Engineer: The target is a putative NAD(P)H nitroreductase from a Flavobacteriales bacterium: MRLKQVESIQWIASRRSVFPKEFEEGTVSKIEIEQLLEAAKWAPTHKSTEPWRFTVIVDPTQKELLINRQVAALFLSKGESEMVKAKADKFRFIGGKSSAVIAIVMKRDIQERLPVNEELWAVACAVQNIHLHSASMNIGGYWSTGAMTNDDSIREFLNLSEDDIHMGWFYLGRYSKTKTLAKPRMIQEDYVNWM

The starting nanobody, numbered sequentially rather than by an antibody scheme, is: QVQLVESGGGLVQPGGSLRLSCAASGFTFSIFGMGWYRQAPGKQRELVARFFPIDITIYADSVKGRFTISGDNAKNTVYLQMNSLKPEDTAVYYCNAYSWPSRGGPYLTDYWGQGTQVTVSS

What is the site like?

Analyst: It is mostly helical. The target's Val71, Ala72, Phe75 and Leu76 form a hydrophobic patch, bordered by charged residues including Glu80, Lys85, Asp89 and Arg92. All structures and outcomes here are model predictions and may not reflect real binding.

Engineer: What does Ile56→Tyr + Thr57→Pro + Ser102→Gly + Thr109→Ile do to the binder?

Analyst: It is predicted to destabilize the complex greatly, leaving no reliable placement. Ile56 originally rests against the target's Ala72, while the others contribute little contact. Tyrosine may crowd that spot, or proline distort CDR2, but the effects are inseparable.

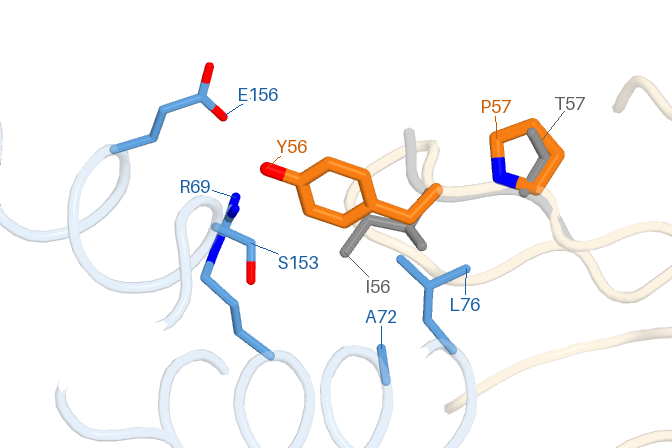
Ile56→Tyr + Thr57→Pro overlaid on the earlier pose near Ala72 and Leu76, with old side chains gray, new ones orange and target residues blue. Dashes in these pictures mark polar contacts in a single prediction; the description keeps to bonds found in a majority of the models.

Engineer: And Gly104→Ala, in CDR3?

Analyst: The modelled interaction gets stronger, making this the running best. Glycine grazes the target's Arg92 and Gly96, and alanine makes no lasting contact, so contacts don't explain the gain. Alanine may restrain the loop.

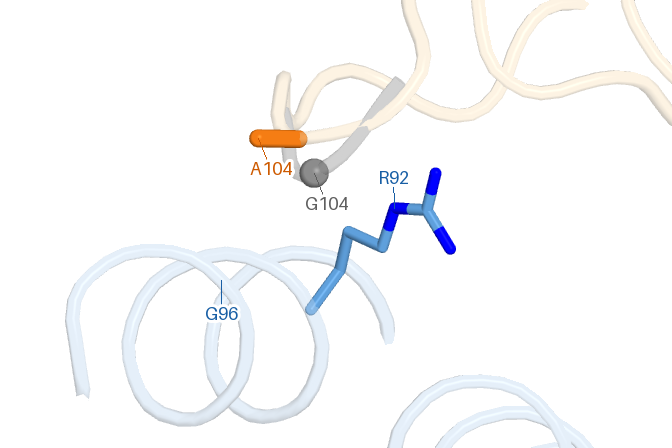
Gly104→Ala with the target's Arg92 and Gly96.

Engineer: What about Ser30→Arg + Ile54→Leu?

Analyst: The modelled interaction gets much weaker, and the binding position becomes uncertain. In the running best, Ser30 brushes the target's Glu64 and Ile54 lies against its Asn68 and Arg69. Arginine's bulk or leucine's different branching could be responsible.

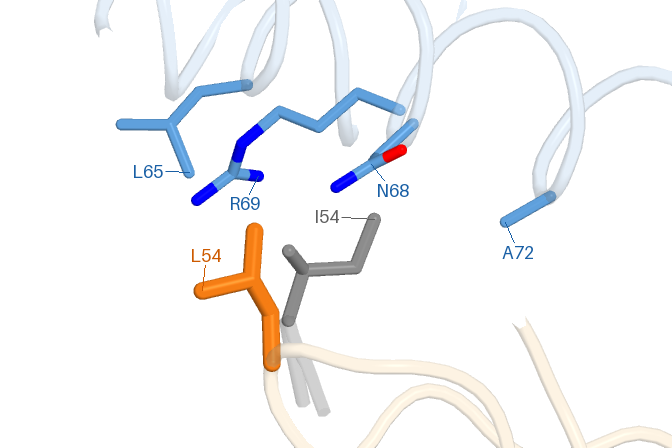
Ile54→Leu near the target's Asn68 and Arg69.

Engineer: Ser30→Gly + Asp110→Asn?

Analyst: This is predicted to destabilize the complex severely, with no dependable pose. Neutral asparagine cannot keep Asp110's salt bridge to the target's Lys85, though glycine might also loosen CDR1.

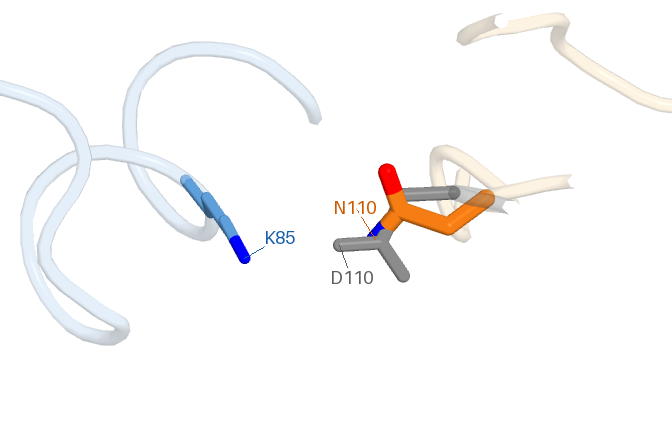
Asp110→Asn near the target's Lys85.

Engineer: How does Phe32→Leu + Ile54→Val fare?

Analyst: It is predicted to stabilize the complex and becomes the running best. Leu32 keeps the contacts with the target's Asn68 and Val71, and Val54 those with Asn68 and Arg69. The binder's Trp100 shifts its hydrogen bond from the target's Asn68 to Asp89. Smaller hydrophobic groups may fit this helix better, though neither mutation earns the credit alone.

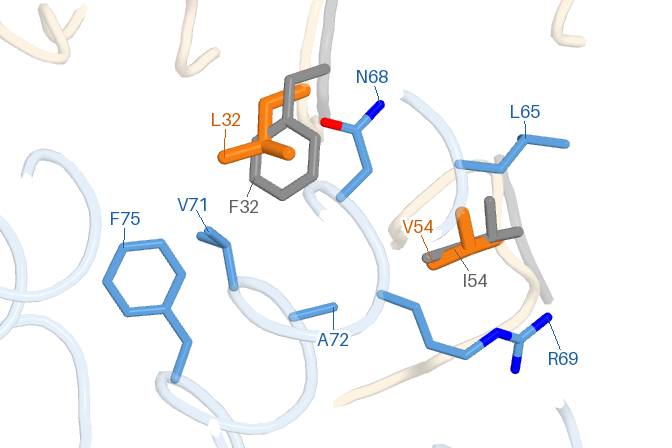
Phe32→Leu + Ile54→Val beside the target's Asn68, Arg69 and Val71.

Engineer: Leu108→Gln, in CDR3?

Analyst: The modelled interaction gets far weaker, and the nanobody has no settled placement. Leu108 covers the target's Phe75 while its backbone hydrogen-bonds to Asp89. A polar amide is probably a poor partner for that ring.

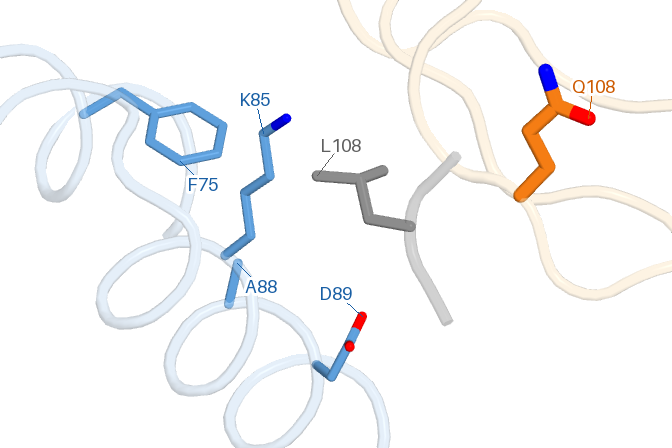
Leu108→Gln overlaid on the earlier pose near the target's Phe75 and Asp89.

Engineer: And Phe52→Gly, in CDR2?

Analyst: It is predicted to destabilize the complex sharply, leaving the pose unresolved. Glycine removes the ring that sits against the target's Ala72 and Phe75, presumably hollowing out the hydrophobic core of the interface.

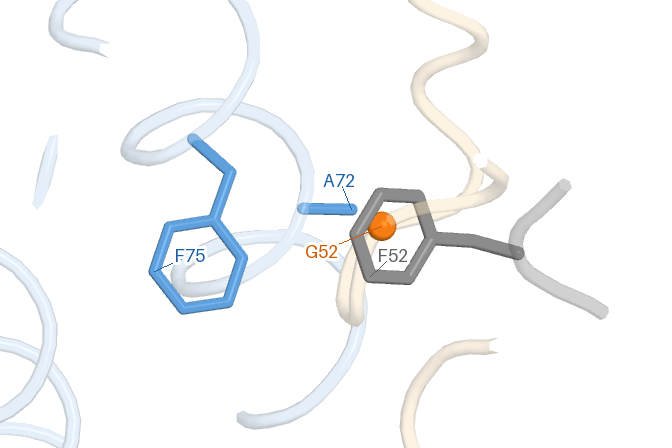
Phe52→Gly overlaid on the earlier pose near the target's Ala72 and Phe75.

Engineer: What happens with Pro106→Val + Tyr107→Lys?

Analyst: The modelled interaction is essentially unchanged, so the running best stands. Both positions only skim the target's Asp89 before and after, which may explain their tolerance.

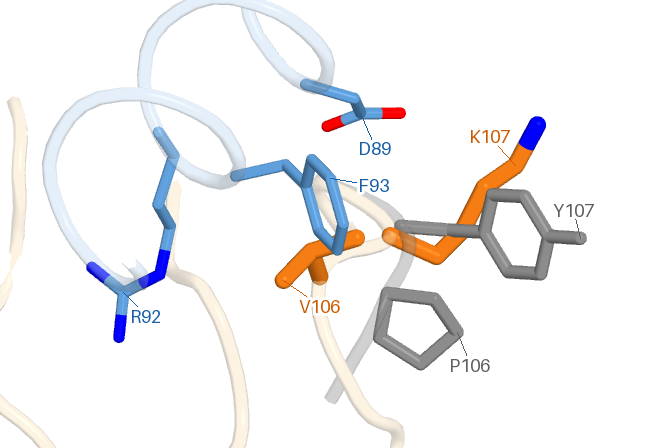
Pro106→Val + Tyr107→Lys near the target's Asp89 and Phe93.

Engineer: Ile58→Glu + Pro106→Val?

Analyst: The modelled interaction gets much weaker, with no trustworthy pose. Val106 is tolerated in the previous mutant, so suspicion falls on Glu58. It replaces hydrophobic contact with the target's Phe75 and Leu76 by a charge that is costly to bury.

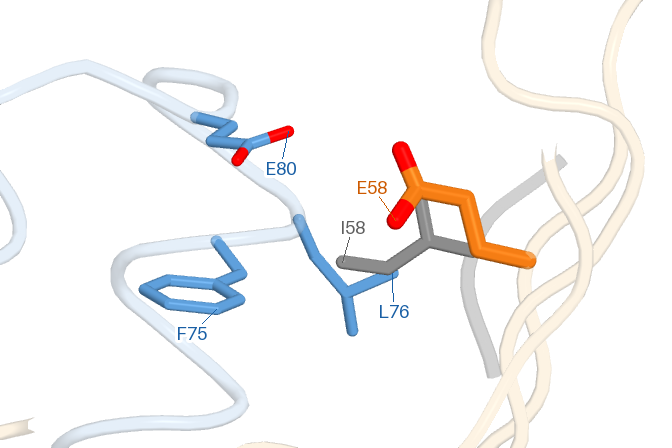
Ile58→Glu near the target's Phe75, Leu76 and Glu80.

Engineer: What about Asp110→Ser alone?

Analyst: This is predicted to destabilize the complex. Serine hardly reaches the target's Lys85, and the salt bridge disappears. That pairing apparently outweighs any repulsion between aspartate and the target's nearby Glu82.

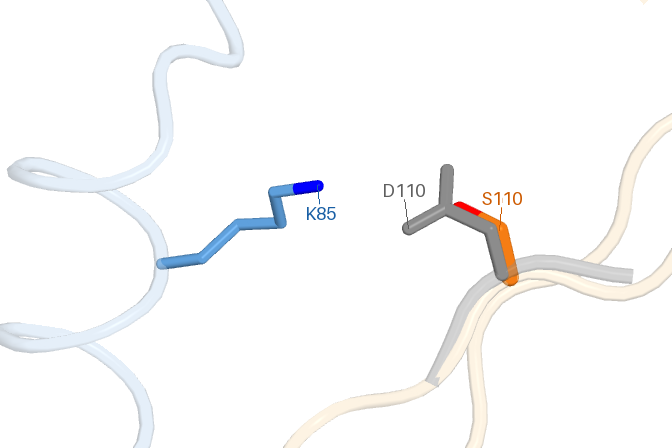
Asp110→Ser beside the target's Lys85.

Engineer: And Gly105→Ala + Pro106→Val + Tyr107→Lys + Asp110→Glu?

Analyst: The modelled interaction gets stronger, and this becomes the running best. Ala105's backbone hydrogen-bonds to the target's Arg92, Val106 settles against Asp89 and Phe93, and Glu110 keeps the Lys85 salt bridge. Lys107 stays peripheral. The binder's Phe29 gains contact with the target's Glu64, while Trp100 loses its Asp89 bond. Since Val106 and Lys107 together are neutral, the gain probably needs Ala105, Glu110 or both.

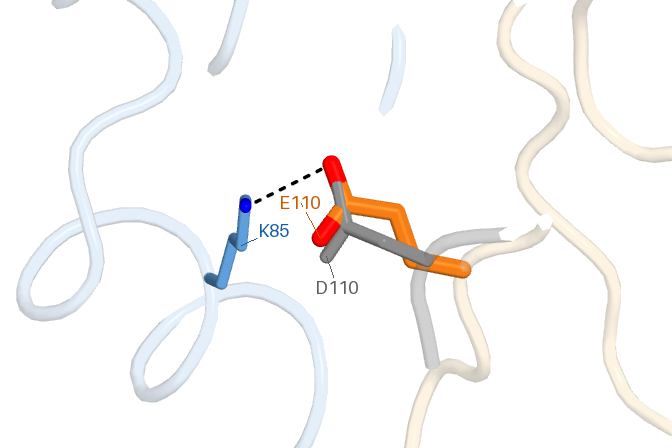
Asp110→Glu beside the target's Lys85.

Engineer: Phe52→Tyr?

Analyst: It is predicted to destabilize the complex. The ring still meets the target's Ala72 and Phe75, and the binder's Lys107 gains a salt bridge to Asp89, but framework Leu47 loses contact with the target's Glu80. The added hydroxyl may disturb a snug fit.

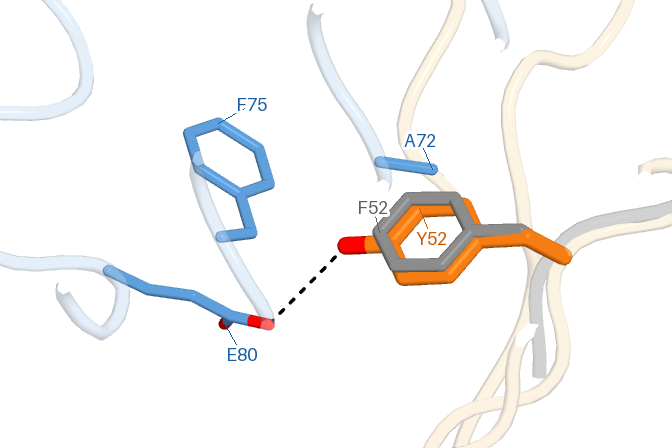
Phe52→Tyr with the target's Ala72, Phe75 and Glu80.

Engineer: How about Phe52→Val + Thr57→Val?

Analyst: The modelled interaction gets far weaker, and no clear pose emerges. Thr57 only grazes the target's Leu76, so the likelier cause is that Val52 is too short to replace the ring against Ala72 and Phe75.

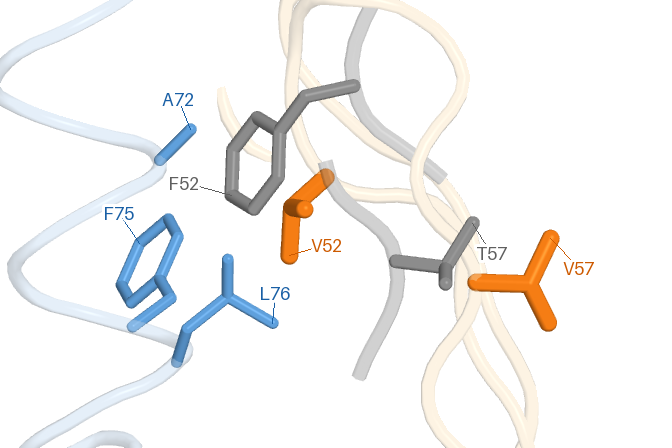
Phe52→Val + Thr57→Val near the target's Ala72, Phe75 and Leu76.

Engineer: Phe29→Tyr + Phe52→Tyr?

Analyst: The modelled interaction gets weaker. Tyr29 retains contact with the target's Glu64, but Tyr52 keeps Ala72 while losing Phe75. The binder's Leu47 again leaves Glu80, consistent with Tyr52 being the problem.

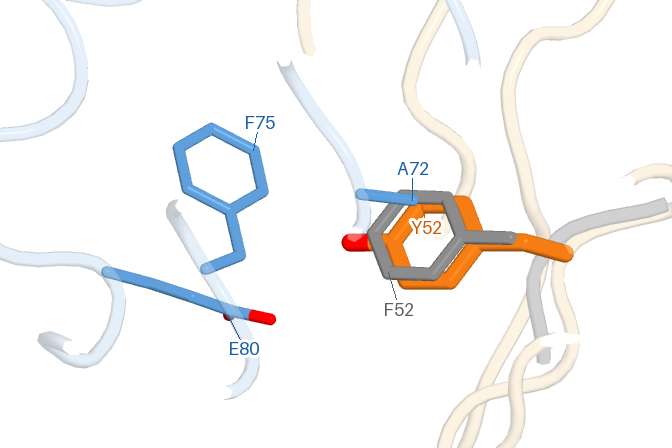
Phe52→Tyr near the target's Ala72, Phe75 and Glu80.

Engineer: What does Ile56→Tyr + Ala105→Gly do?

Analyst: It is predicted to destabilize the complex. Tyr56 keeps isoleucine's contacts with the target's Ala72, Ala73, Leu76 and Ser153 and adds a hydrogen bond to Asp151, while Gly105 retains the Arg92 backbone bond. The binder's Val106 and Lys107 gain contacts too, but its Val54 loses a backbone bond to Arg69 and Leu47 parts from Glu80. Tyrosine may displace CDR2, or glycine loosen CDR3.

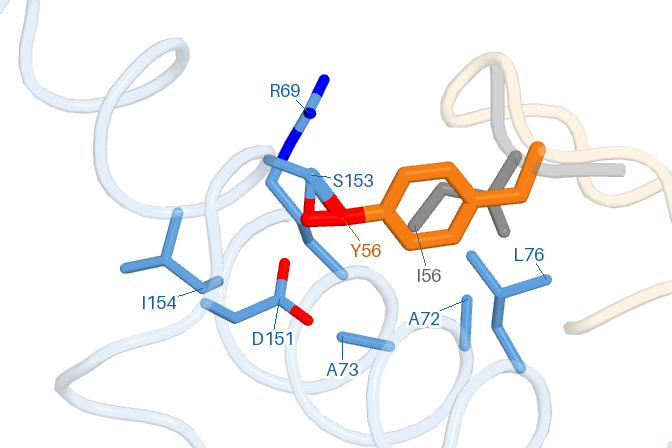
Ile56→Tyr among the target's Ala72, Leu76, Asp151 and Ser153.

Engineer: Leu32→Lys + Val54→Thr + Tyr98→Trp + Trp100→Asp?

Analyst: This is predicted to destabilize the complex heavily, with no credible placement. Lysine brings charge beside the target's Val71, and threonine adds polarity beside Arg69. Trp98 lacks the hydroxyl for bonding to Glu80, and Asp100 removes the ring that contacts Asn68 and Arg92. Any of these could contribute.

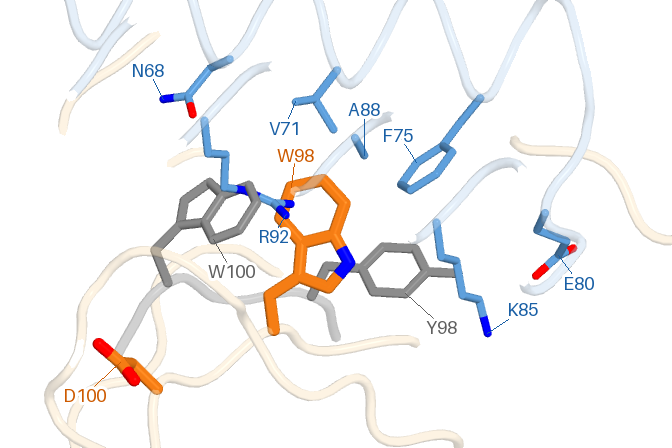
Tyr98→Trp + Trp100→Asp near the target's Asn68, Glu80 and Arg92.

Engineer: And Leu32→Ala, in CDR1?

Analyst: The modelled interaction gets weaker. Alanine loses the target's Val71 and scarcely reaches Asn68, suggesting that this position needs enough bulk to span the gap.

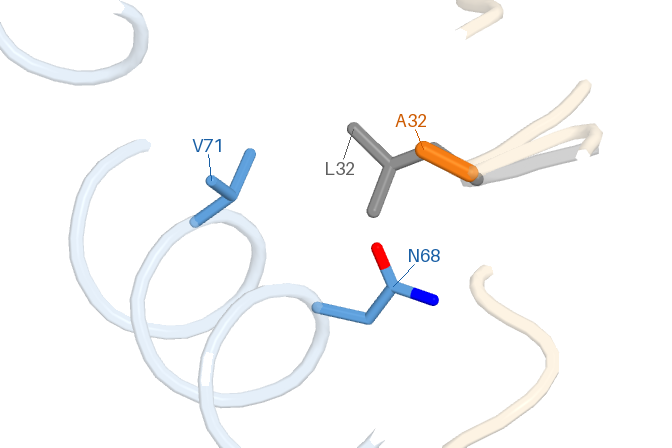
Leu32→Ala near the target's Asn68 and Val71.

Engineer: What about Leu32→Ile + Tyr98→Phe + Lys107→Glu + Glu110→Met?

Analyst: It is predicted to destabilize the complex. Ile32 preserves leucine's contacts and Glu107 stays peripheral. Phe98, however, loses the hydrogen bond to the target's Glu80 and contact with Lys85, and Met110 gives up the salt bridge. These losses plausibly outweigh new contacts from the binder's Ser30, Val106 and Leu108.

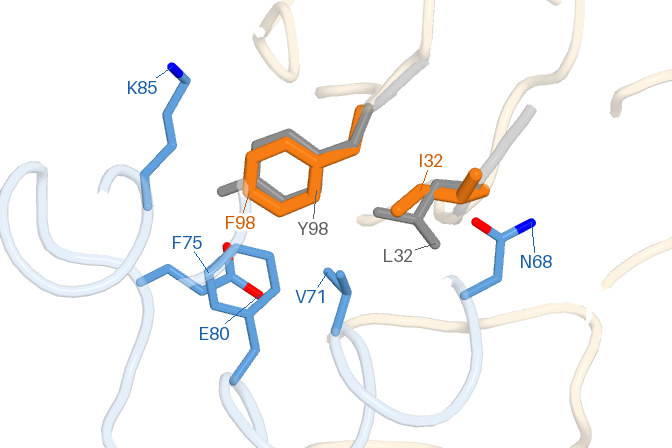
Tyr98→Phe + Leu32→Ile near the target's Val71, Glu80 and Lys85.

Engineer: Which design is best overall?

Analyst: The one carrying Phe32→Leu + Ile54→Val + Gly104→Ala + Gly105→Ala + Pro106→Val + Tyr107→Lys + Asp110→Glu. Its modelled interaction is much stronger than the starting design's, and its interface is confidently predicted.

Its sequence is: QVQLVESGGGLVQPGGSLRLSCAASGFTFSILGMGWYRQAPGKQRELVARFFPVDITIYADSVKGRFTISGDNAKNTVYLQMNSLKPEDTAVYYCNAYSWPSRAAVKLTEYWGQGTQVTVSS

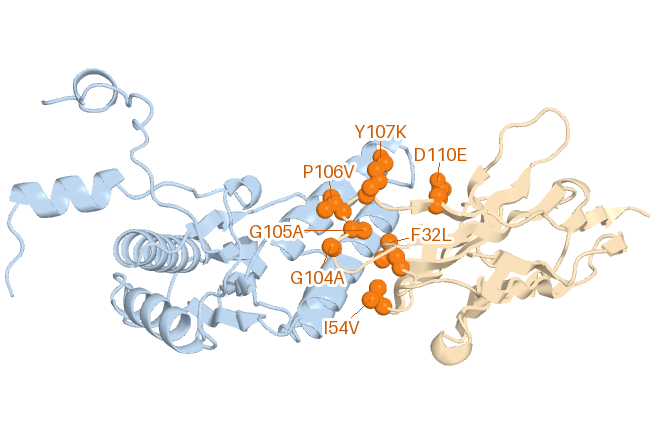
The final complex, with the target pale blue, the binder pale orange and side chains that differ from the start as orange spheres.

Engineer: So what does this target want from a binder?

Analyst: The predictions favor hydrophobic cover over the target's Ala72, Phe75 and Leu76, supplied by the binder's Phe52, Ile56, Ile58 and Leu108. Medium-sized Leu32 and Val54 suit the neighboring stretch from Asn68 to Val71.

Around that core, the favored design meets the target's Glu80 with hydrogen bonds from Tyr37 and Tyr98 and a salt bridge from Arg50, and pairs an acidic residue 110 with Lys85. Trp100 and the CDR3 backbone engage the target's Arg92, and alanine is preferred to glycine at binder position 104.

The predictions argue against shrinking Phe52 or adding a hydroxyl to it, cutting residue 32 down to alanine, putting polar groups at 58 or 108, and removing the negative charge at 110.